Student: The target is peptide deformylase, with this sequence: MLRSQAALVDPAHITTTEIQTLIRTLVKVMRRMECVGLSAPQVGVPLQVLVMEFTESMYNQNDPSVREVRELAPFSLKVFINPTMRVLDSSIVSFPEGCESISGFSAVVPRYQAVAIAGINENGENTSWQARGWPARIIQHEMDHLQGHLYIDKMDSRSFVNTRWMELNE

The starting minibinder is: MARQRSLQEQAEDRLLAILDRYEKYLDGVQREKLRELVREIIDDLREVEDEMDPEEFVRLVKFFAKIFLGLIRMLLRRRRR

Structure prediction before any mutation:
């Protein structure tokens, strides 16, 4: 169920073919759909695995004013398994979120200005990353998916979701 | 005499059947991206088949099918607008 918290990955299993294939597949889906992040729950796998990437090419496709206002910053592929997050700057900024190739939908969402994420990378090594602005927003977006939160739920989606839930479960 | 389809061929059939079921709701760009993804998944399955027994392979195929169906469902939200 996409609204459930995702399960931890056993660290001893990170190097198994199944988990490595999951990671590669998430990266392929993210890149093929031109998204900047993807978590395993979004594709129906309830495990705490997320991937993120914002390339120089993607950065360069944005107007300079957007780069500045939204604090865009390119970063290489990040893989986080069993991540935890803490707030570094609790100031709130609000910008659109979503991957239009996948959802065709975006919503304005308030997020903290800066966060730190820690977890295990694709090689089974502990890793951490402190980010602000656009990268911090991506981190928070993907962490919500691991906790079963959907960004569309912050709009007027509760009554809409309940109606669809009843139809799908009948 | 007809041969039984291999596990690899069954995997391909399963993934393509999912796409065929939903293709009328997808635009041409979405369909092409999903076909390429299926091809990439099948290539990945071929590369790991020798590393696992048949039961593990079937579970991995079901795992990919679940991912693929999840992605299609996300894309279909766009159609309702």
């Amino acid at each position: 169920m996409l609204r459930s918290q995702a399960a931890l990955v056993d660290p001893a299993h990170i190097t198994t073919t199944e988990i490595q294939t999951l990671i590669r597949t998430l990266v392929k889906v993210m890149r093929r759909m031109e998204c900047v992040g993807l978590s395993a729950p979004q594709v129906g796998v309830p495990l705490q695995v997320l991937v993120m990437e914002f390339t120089e090419s993607m950065y360069n496709q944005n107007d300079p004013s957007v780069r500045e206002v939204r604090e865009l910053a390119p970063f290489s592929l990040k893989v986080f398994i069993n991540p935890t997050m803490r707030v570094l700057d609790s100031s709130i900024v609000s910008f659109p979120e979503g991957c239009e190739s996948i959802s065709g939908f975006s919503a304005v969402v308030p997020r903290y200005q800066a966060v730190a994420i820690a977890g295990i990378n694709e090689n089974g090594e502990n890793t951490s990353w402190q980010a602000r602005g656009w990268p911090a927003r991506i981190i928070q977006h993907e962490m919500d998916h691991l906790q079963g939160h959907l960004y569309i739920d912050k709009m007027d989606s509760r009554s809409f979701v309940n109606t669809r839930w009843m139809e799908l479960n009948e | 005499m007809a041969r039984q389809r291999s596990l690899q061929e069954q995997a391909e059939d399963r993934l393509l059947a999912i796409l065929d079921r939903y293709e009328k709701y997808l635009d041409g760009v979405q369909r092409e991206k999903l076909r390429e993804l299926v091809r990439e998944i099948i290539d990945d399955l071929r590369e790991v088949e020798d590393e696992m027994d048949p039961e593990e392979f079937v579970r991995l195929v079901k795992f990919f099918a679940k991912i693929f169906l999840g992605l299609i469902r996300m894309l279909l939200r766009r159609r309702r607008r």

All structures and binding outcomes here are computed predictions rather than measurements.

What happens with E36T and L71S in the binder?

Tutor: The pair is predicted to be tolerated, so the starting design remains the reference. In helix 2, threonine rests against the target's R32 as glutamate did. In helix 3, the small serine keeps leucine's contact with target V29 but misses M33. The pose shifts: binder K33 also leaves M33, while binder R78 hydrogen-bonds to its backbone, perhaps compensating.

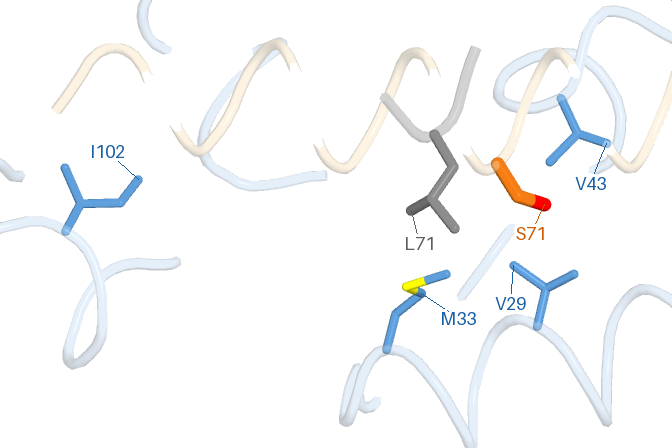
L71S near V29, M33, V43 and I102, with the old side chain gray, the new one orange and target residues blue. In every panel, a dashed line is a polar contact in that particular model; the text goes by what most predictions agree on, which may be fewer bonds.

Student: What about L71M?

Tutor: That is predicted to be damaging. Leucine lies against the target's V29 and M33, whereas the mutant has no reliable placement. Methionine is also hydrophobic, and serine passed in the previous pair, so the trouble may be its longer, flexible shape.

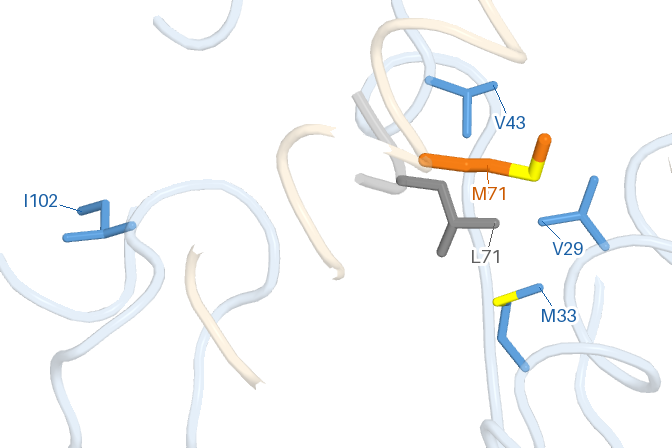
L71M beside target V29, M33, V43 and I102.

Student: And E40Y with F64Y?

Tutor: Together they are predicted to be damaging. Binder E40, in helix 2, leans on target K28 and forms a salt bridge with R32, while F64, in helix 3, covers target T21 and T25. The mutant's position is uncertain, and either the lost charge or the added hydroxyl at 64 could be responsible.

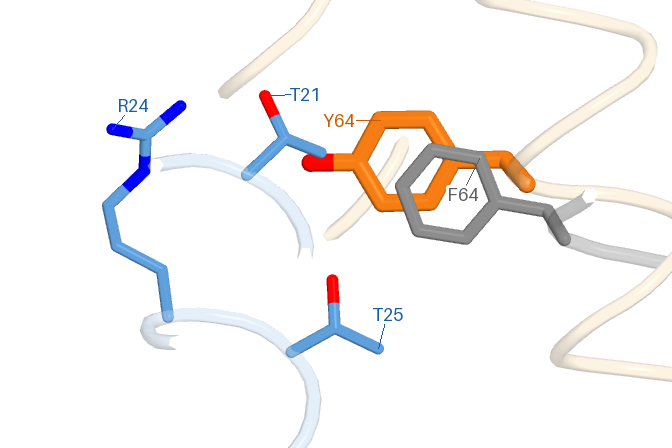
F64Y with target T21, R24 and T25.

Student: How do E40A and E51R fare?

Tutor: This mutant is predicted to be damaging, with no dependable binding mode. Binder E51, late in helix 2, only grazes target T17. That makes the lost salt bridge at 40 the likelier cause, though the pair cannot establish it.

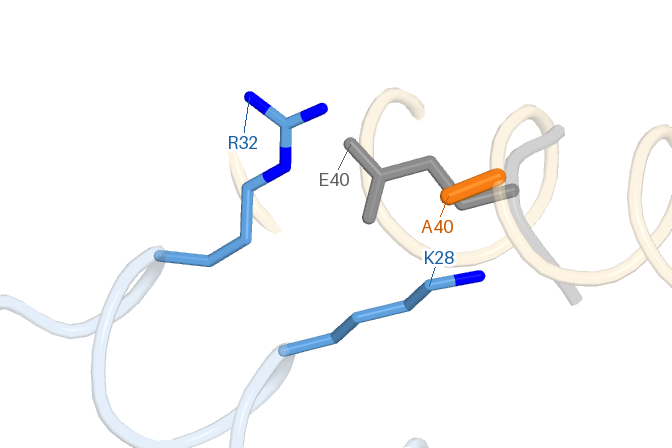
E40A facing target K28 and R32.

Student: What does K66R do?

Tutor: It is predicted to be tolerated, and the reference stands. The helix 3 lysine merely brushes the target's V43, G44 and P46, while arginine keeps the charge and settles against G44 and V45. The pose moves and binder E36 loses target R32, which may cancel the gain.

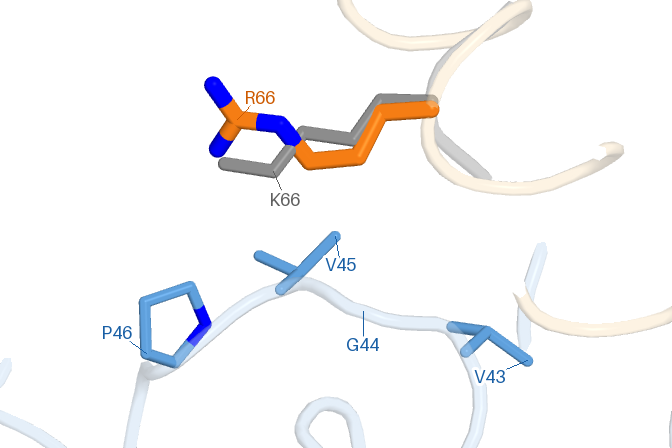
K66R near target V43, G44, V45 and P46, with the old binder laid onto the new pose.

Student: Suppose we combine G70L and M74K?

Tutor: The combination is predicted to be damaging. In helix 3, G70 sits just at the edge of target Q42 and V43, and M74 nestles against Q42 and I102. The mutant cannot be placed with confidence. Leucine may crowd the interface, or lysine may bring charge where a nonpolar side chain fits better.

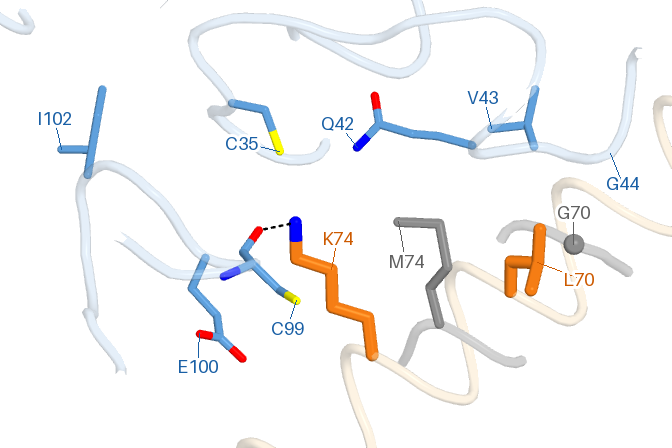
M74K and G70L among target residues including Q42, V43 and I102.

Student: And L37E with L60T?

Tutor: These are predicted to be damaging, and no convincing pose emerges. Binder L37, in helix 2, lies on target K28 and V29, whereas L60, in helix 3, hardly reaches T21. Burying a carboxylate against valine seems the larger problem, but the effects are not separated.

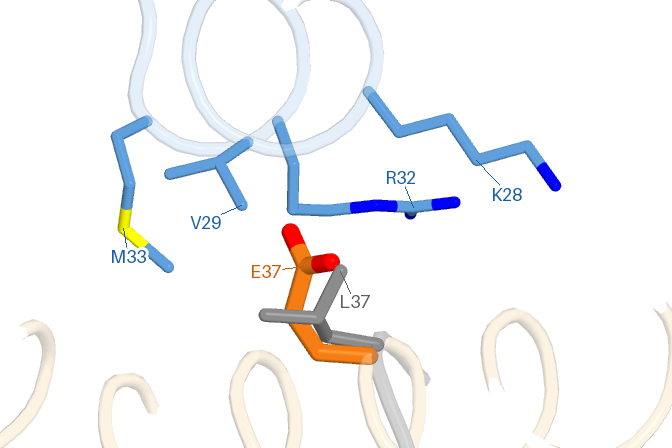
L37E near target K28, V29, R32 and M33, with the mutant laid onto the earlier pose.

Student: What about E40A alone?

Tutor: By itself it is predicted to be damaging, so the earlier pair did not need E51R to suffer. Alanine cannot pair with the target's R32 and offers K28 little surface, which probably explains why the binder has no clear placement.

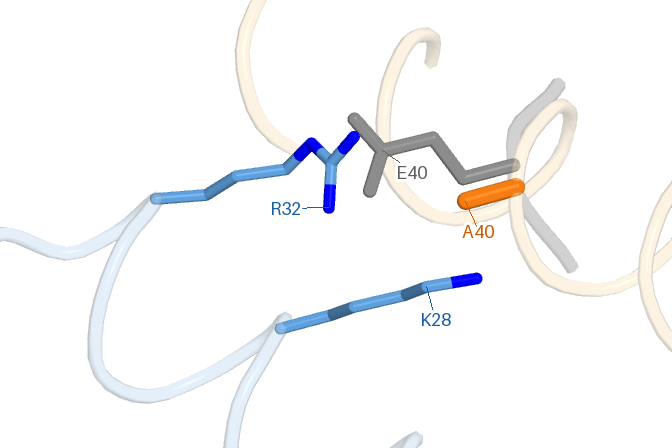
The single mutation E40A beside target K28 and R32.

Student: And E40W?

Tutor: Tryptophan is also predicted to be damaging, again without a trustworthy pose. It has ample surface for the target's K28 and R32, but no charge. With both small and large replacements faring poorly, the acid itself appears to matter.

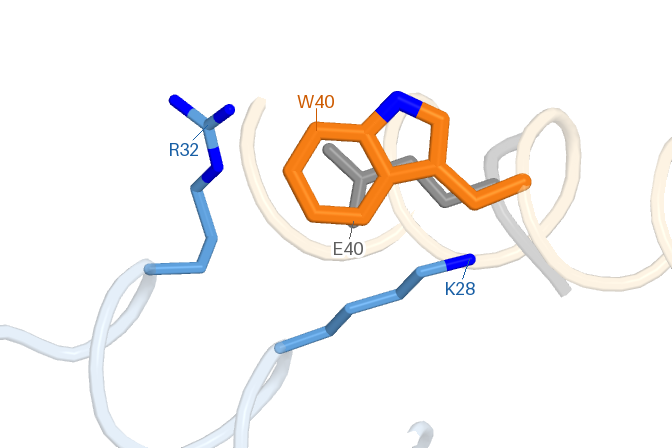
E40W opposite target K28 and R32.

Student: What comes of E36A and L37I?

Tutor: The pair is predicted to be advantageous and becomes the reference. Alanine still touches the target's R32. Isoleucine keeps leucine's contact with V29 but trades K28 for R32. Its branching may fit that surface better, and alanine favors helices, but neither mutation can claim the credit alone.

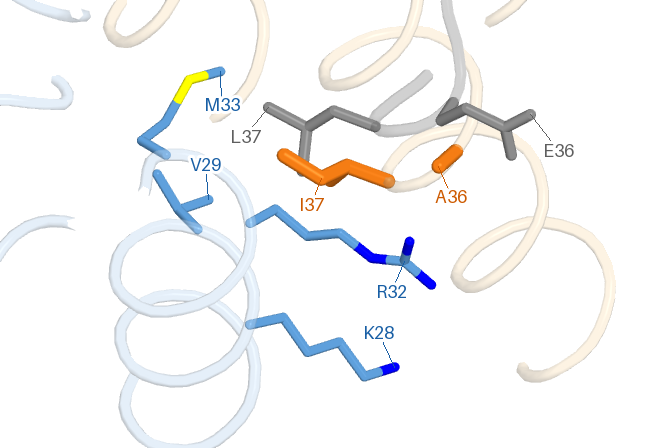
L37I and E36A with target K28, V29, R32 and M33.

Student: From there, what does I37T do?

Tutor: It is predicted to be severely damaging. Isoleucine rests on target V29 and R32, while the mutant has no reliable pose. Threonine branches similarly but is smaller and polar, suggesting that this position needs hydrophobic bulk. That fits the L37E result too.

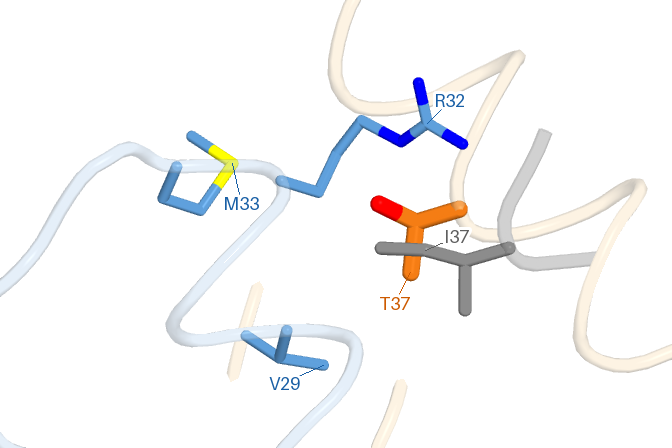
I37T near target V29, R32 and M33.

Student: How about R77Y?

Tutor: This one is predicted to be tolerated and is not carried forward. The arginine, late in helix 3, skims target L2, whereas tyrosine lies against I102. An aromatic ring suits that nonpolar neighbor, yet the added contact brings no clear benefit.

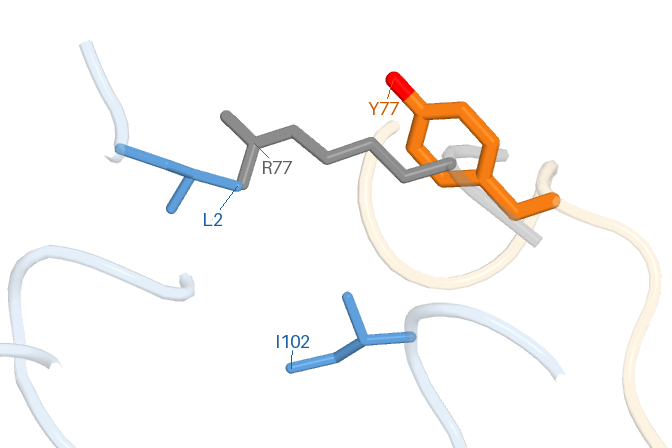
R77Y with target L2 and I102.

Student: And E40K together with M52K?

Tutor: They are predicted to be strongly damaging, leaving the pose unresolved. Lysine at 40 replaces the salt bridge to target R32 with likely repulsion, consistent with the other substitutions there. Binder M52, in the loop between helices 2 and 3, normally contacts target T17, so its replacement may also contribute.

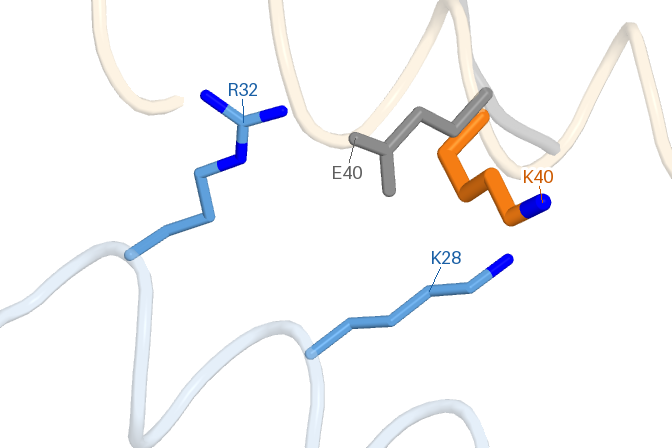
E40K by target K28 and R32, with the mutant laid onto the earlier pose.

Student: What happens with F64H?

Tutor: It is predicted to be highly advantageous, and this mutant is the new reference. Phenylalanine only pressed against target T21. Histidine keeps that contact and hydrogen-bonds to both T21 and T25, so a compact polar ring seems to suit these hydroxyl-bearing residues. The pose also adjusts: binder I41 meets T25, and binder L60 moves from T21 to E18.

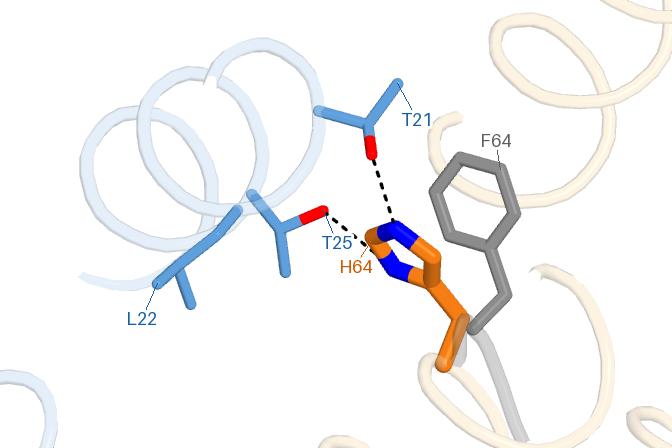
F64H beside target T21, L22 and T25.

Student: What about R21Q and R81E?

Tutor: Both together are predicted to be tolerated, leaving the reference unchanged. Binder position 21, in helix 1, has no lasting target contact with either residue. At the binder's tail, arginine had none either, and glutamate just brushes target F105. Elsewhere, binder M74 gains target L38 while binder D44 loses its salt bridge to R24, possibly an even trade.

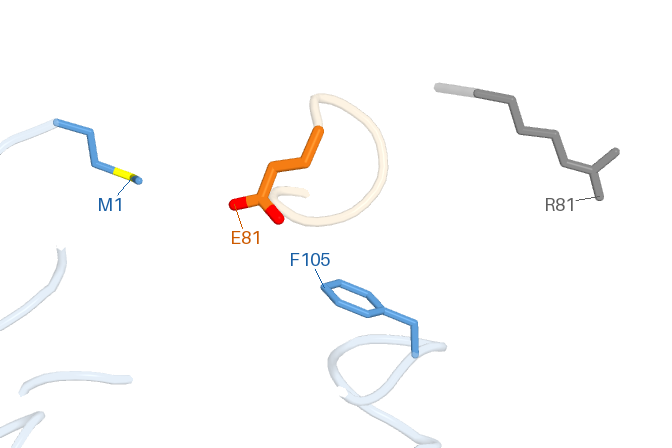
R81E near target M1 and F105, with the old binder laid onto the new pose.

Student: And Y22E in the binder?

Tutor: That is predicted to be very damaging. Neither side chain at this helix 1 position steadily touches the target, so direct contacts do not explain it. The pose shifts, binder H64 loses its hydrogen bond to target T21, and binder M74 and L75 leave I102. Tyrosine may support the binder's fold, or glutamate may be repelled by the target's acidic tail.

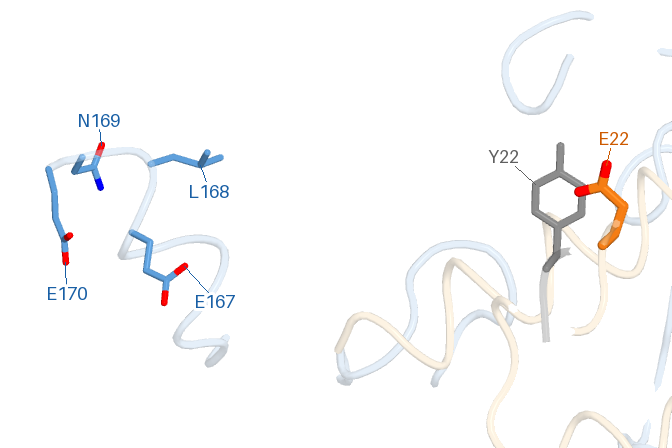
Y22E with target E167, L168, N169 and E170.

Student: How do F63V and L75F turn out?

Tutor: This helix 3 pair is predicted to be damaging. F63 spans target E18, L22 and V45, but valine scarcely reaches V45. At 75, phenylalanine keeps leucine's contacts with target M33 and I102. Binder L60, H64 and I67 gain packing on the target's T21 or T25, but the H64 hydrogen bond to T21, the D44 salt bridge to R24 and the R78 contact with S103 disappear. Shrinking 63 is the likelier cause, though it is not isolated.

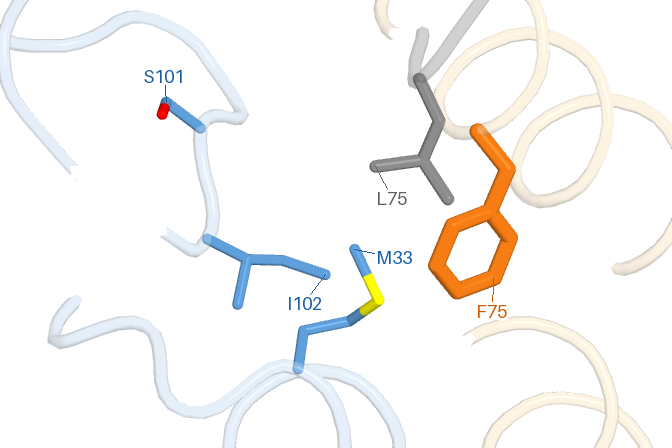
L75F beside target M33, S101 and I102.

Student: What does R81T do?

Tutor: It is predicted to be tolerated, and the reference stays. Neither arginine nor threonine at the binder's tip holds on to the target, so there is apparently little to gain or lose.

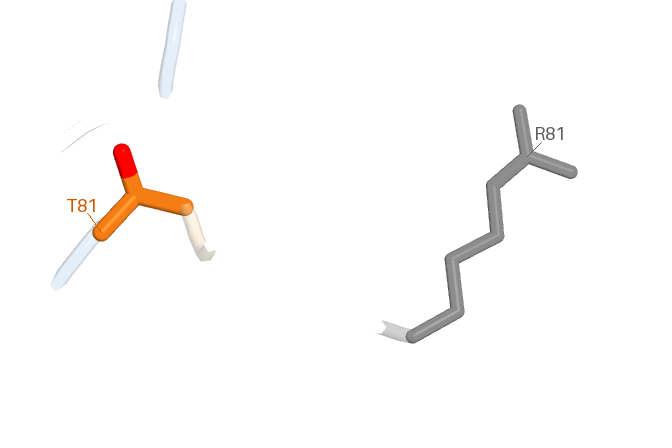
R81T, with the old binder laid onto the new pose and no target residue close enough to draw.

Student: Which design is best overall?

Tutor: The one carrying E36A, L37I and F64H. It has a confidently modelled interface and is predicted to bind far better than the start.

Its sequence is: MARQRSLQEQAEDRLLAILDRYEKYLDGVQREKLRAIVREIIDDLREVEDEMDPEEFVRLVKFHAKIFLGLIRMLLRRRRR

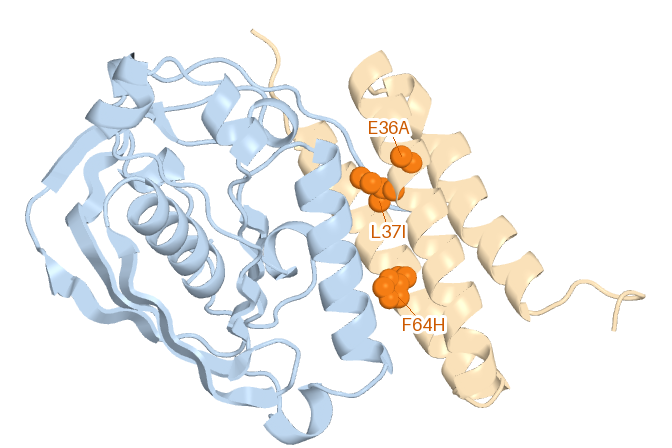
The final complex, with the target pale blue, the binder pale orange and side chains that differ from the start as orange spheres.

Student: So what does this target want from a binder?

Tutor: The predictions favor helices 2 and 3 lying along the target's helix from T17 to M33. Binder position 64 does best with histidine, hydrogen-bonding to target T21 and T25. Position 40 needs an acid facing target K28 and R32, with binder D44 adding salt bridges to R24 and K28. Position 37 wants a substantial hydrophobic side chain, such as isoleucine, against target V29 and R32, and alanine suffices beside it at 36.

Helix 3 supplies further nonpolar packing: F63 on target L22 and V45, L71 on V29, and M74 and L75 on I102. The preferences at 63 and 74 are less certain, since they come from paired mutations. Binder positions 66, 77 and 81 look permissive.

The predictions argue against losing the acid at 40, polar residues at 37 and methionine at 71. They also disfavor glutamate in place of binder Y22, even though that residue makes no steady contact with the target.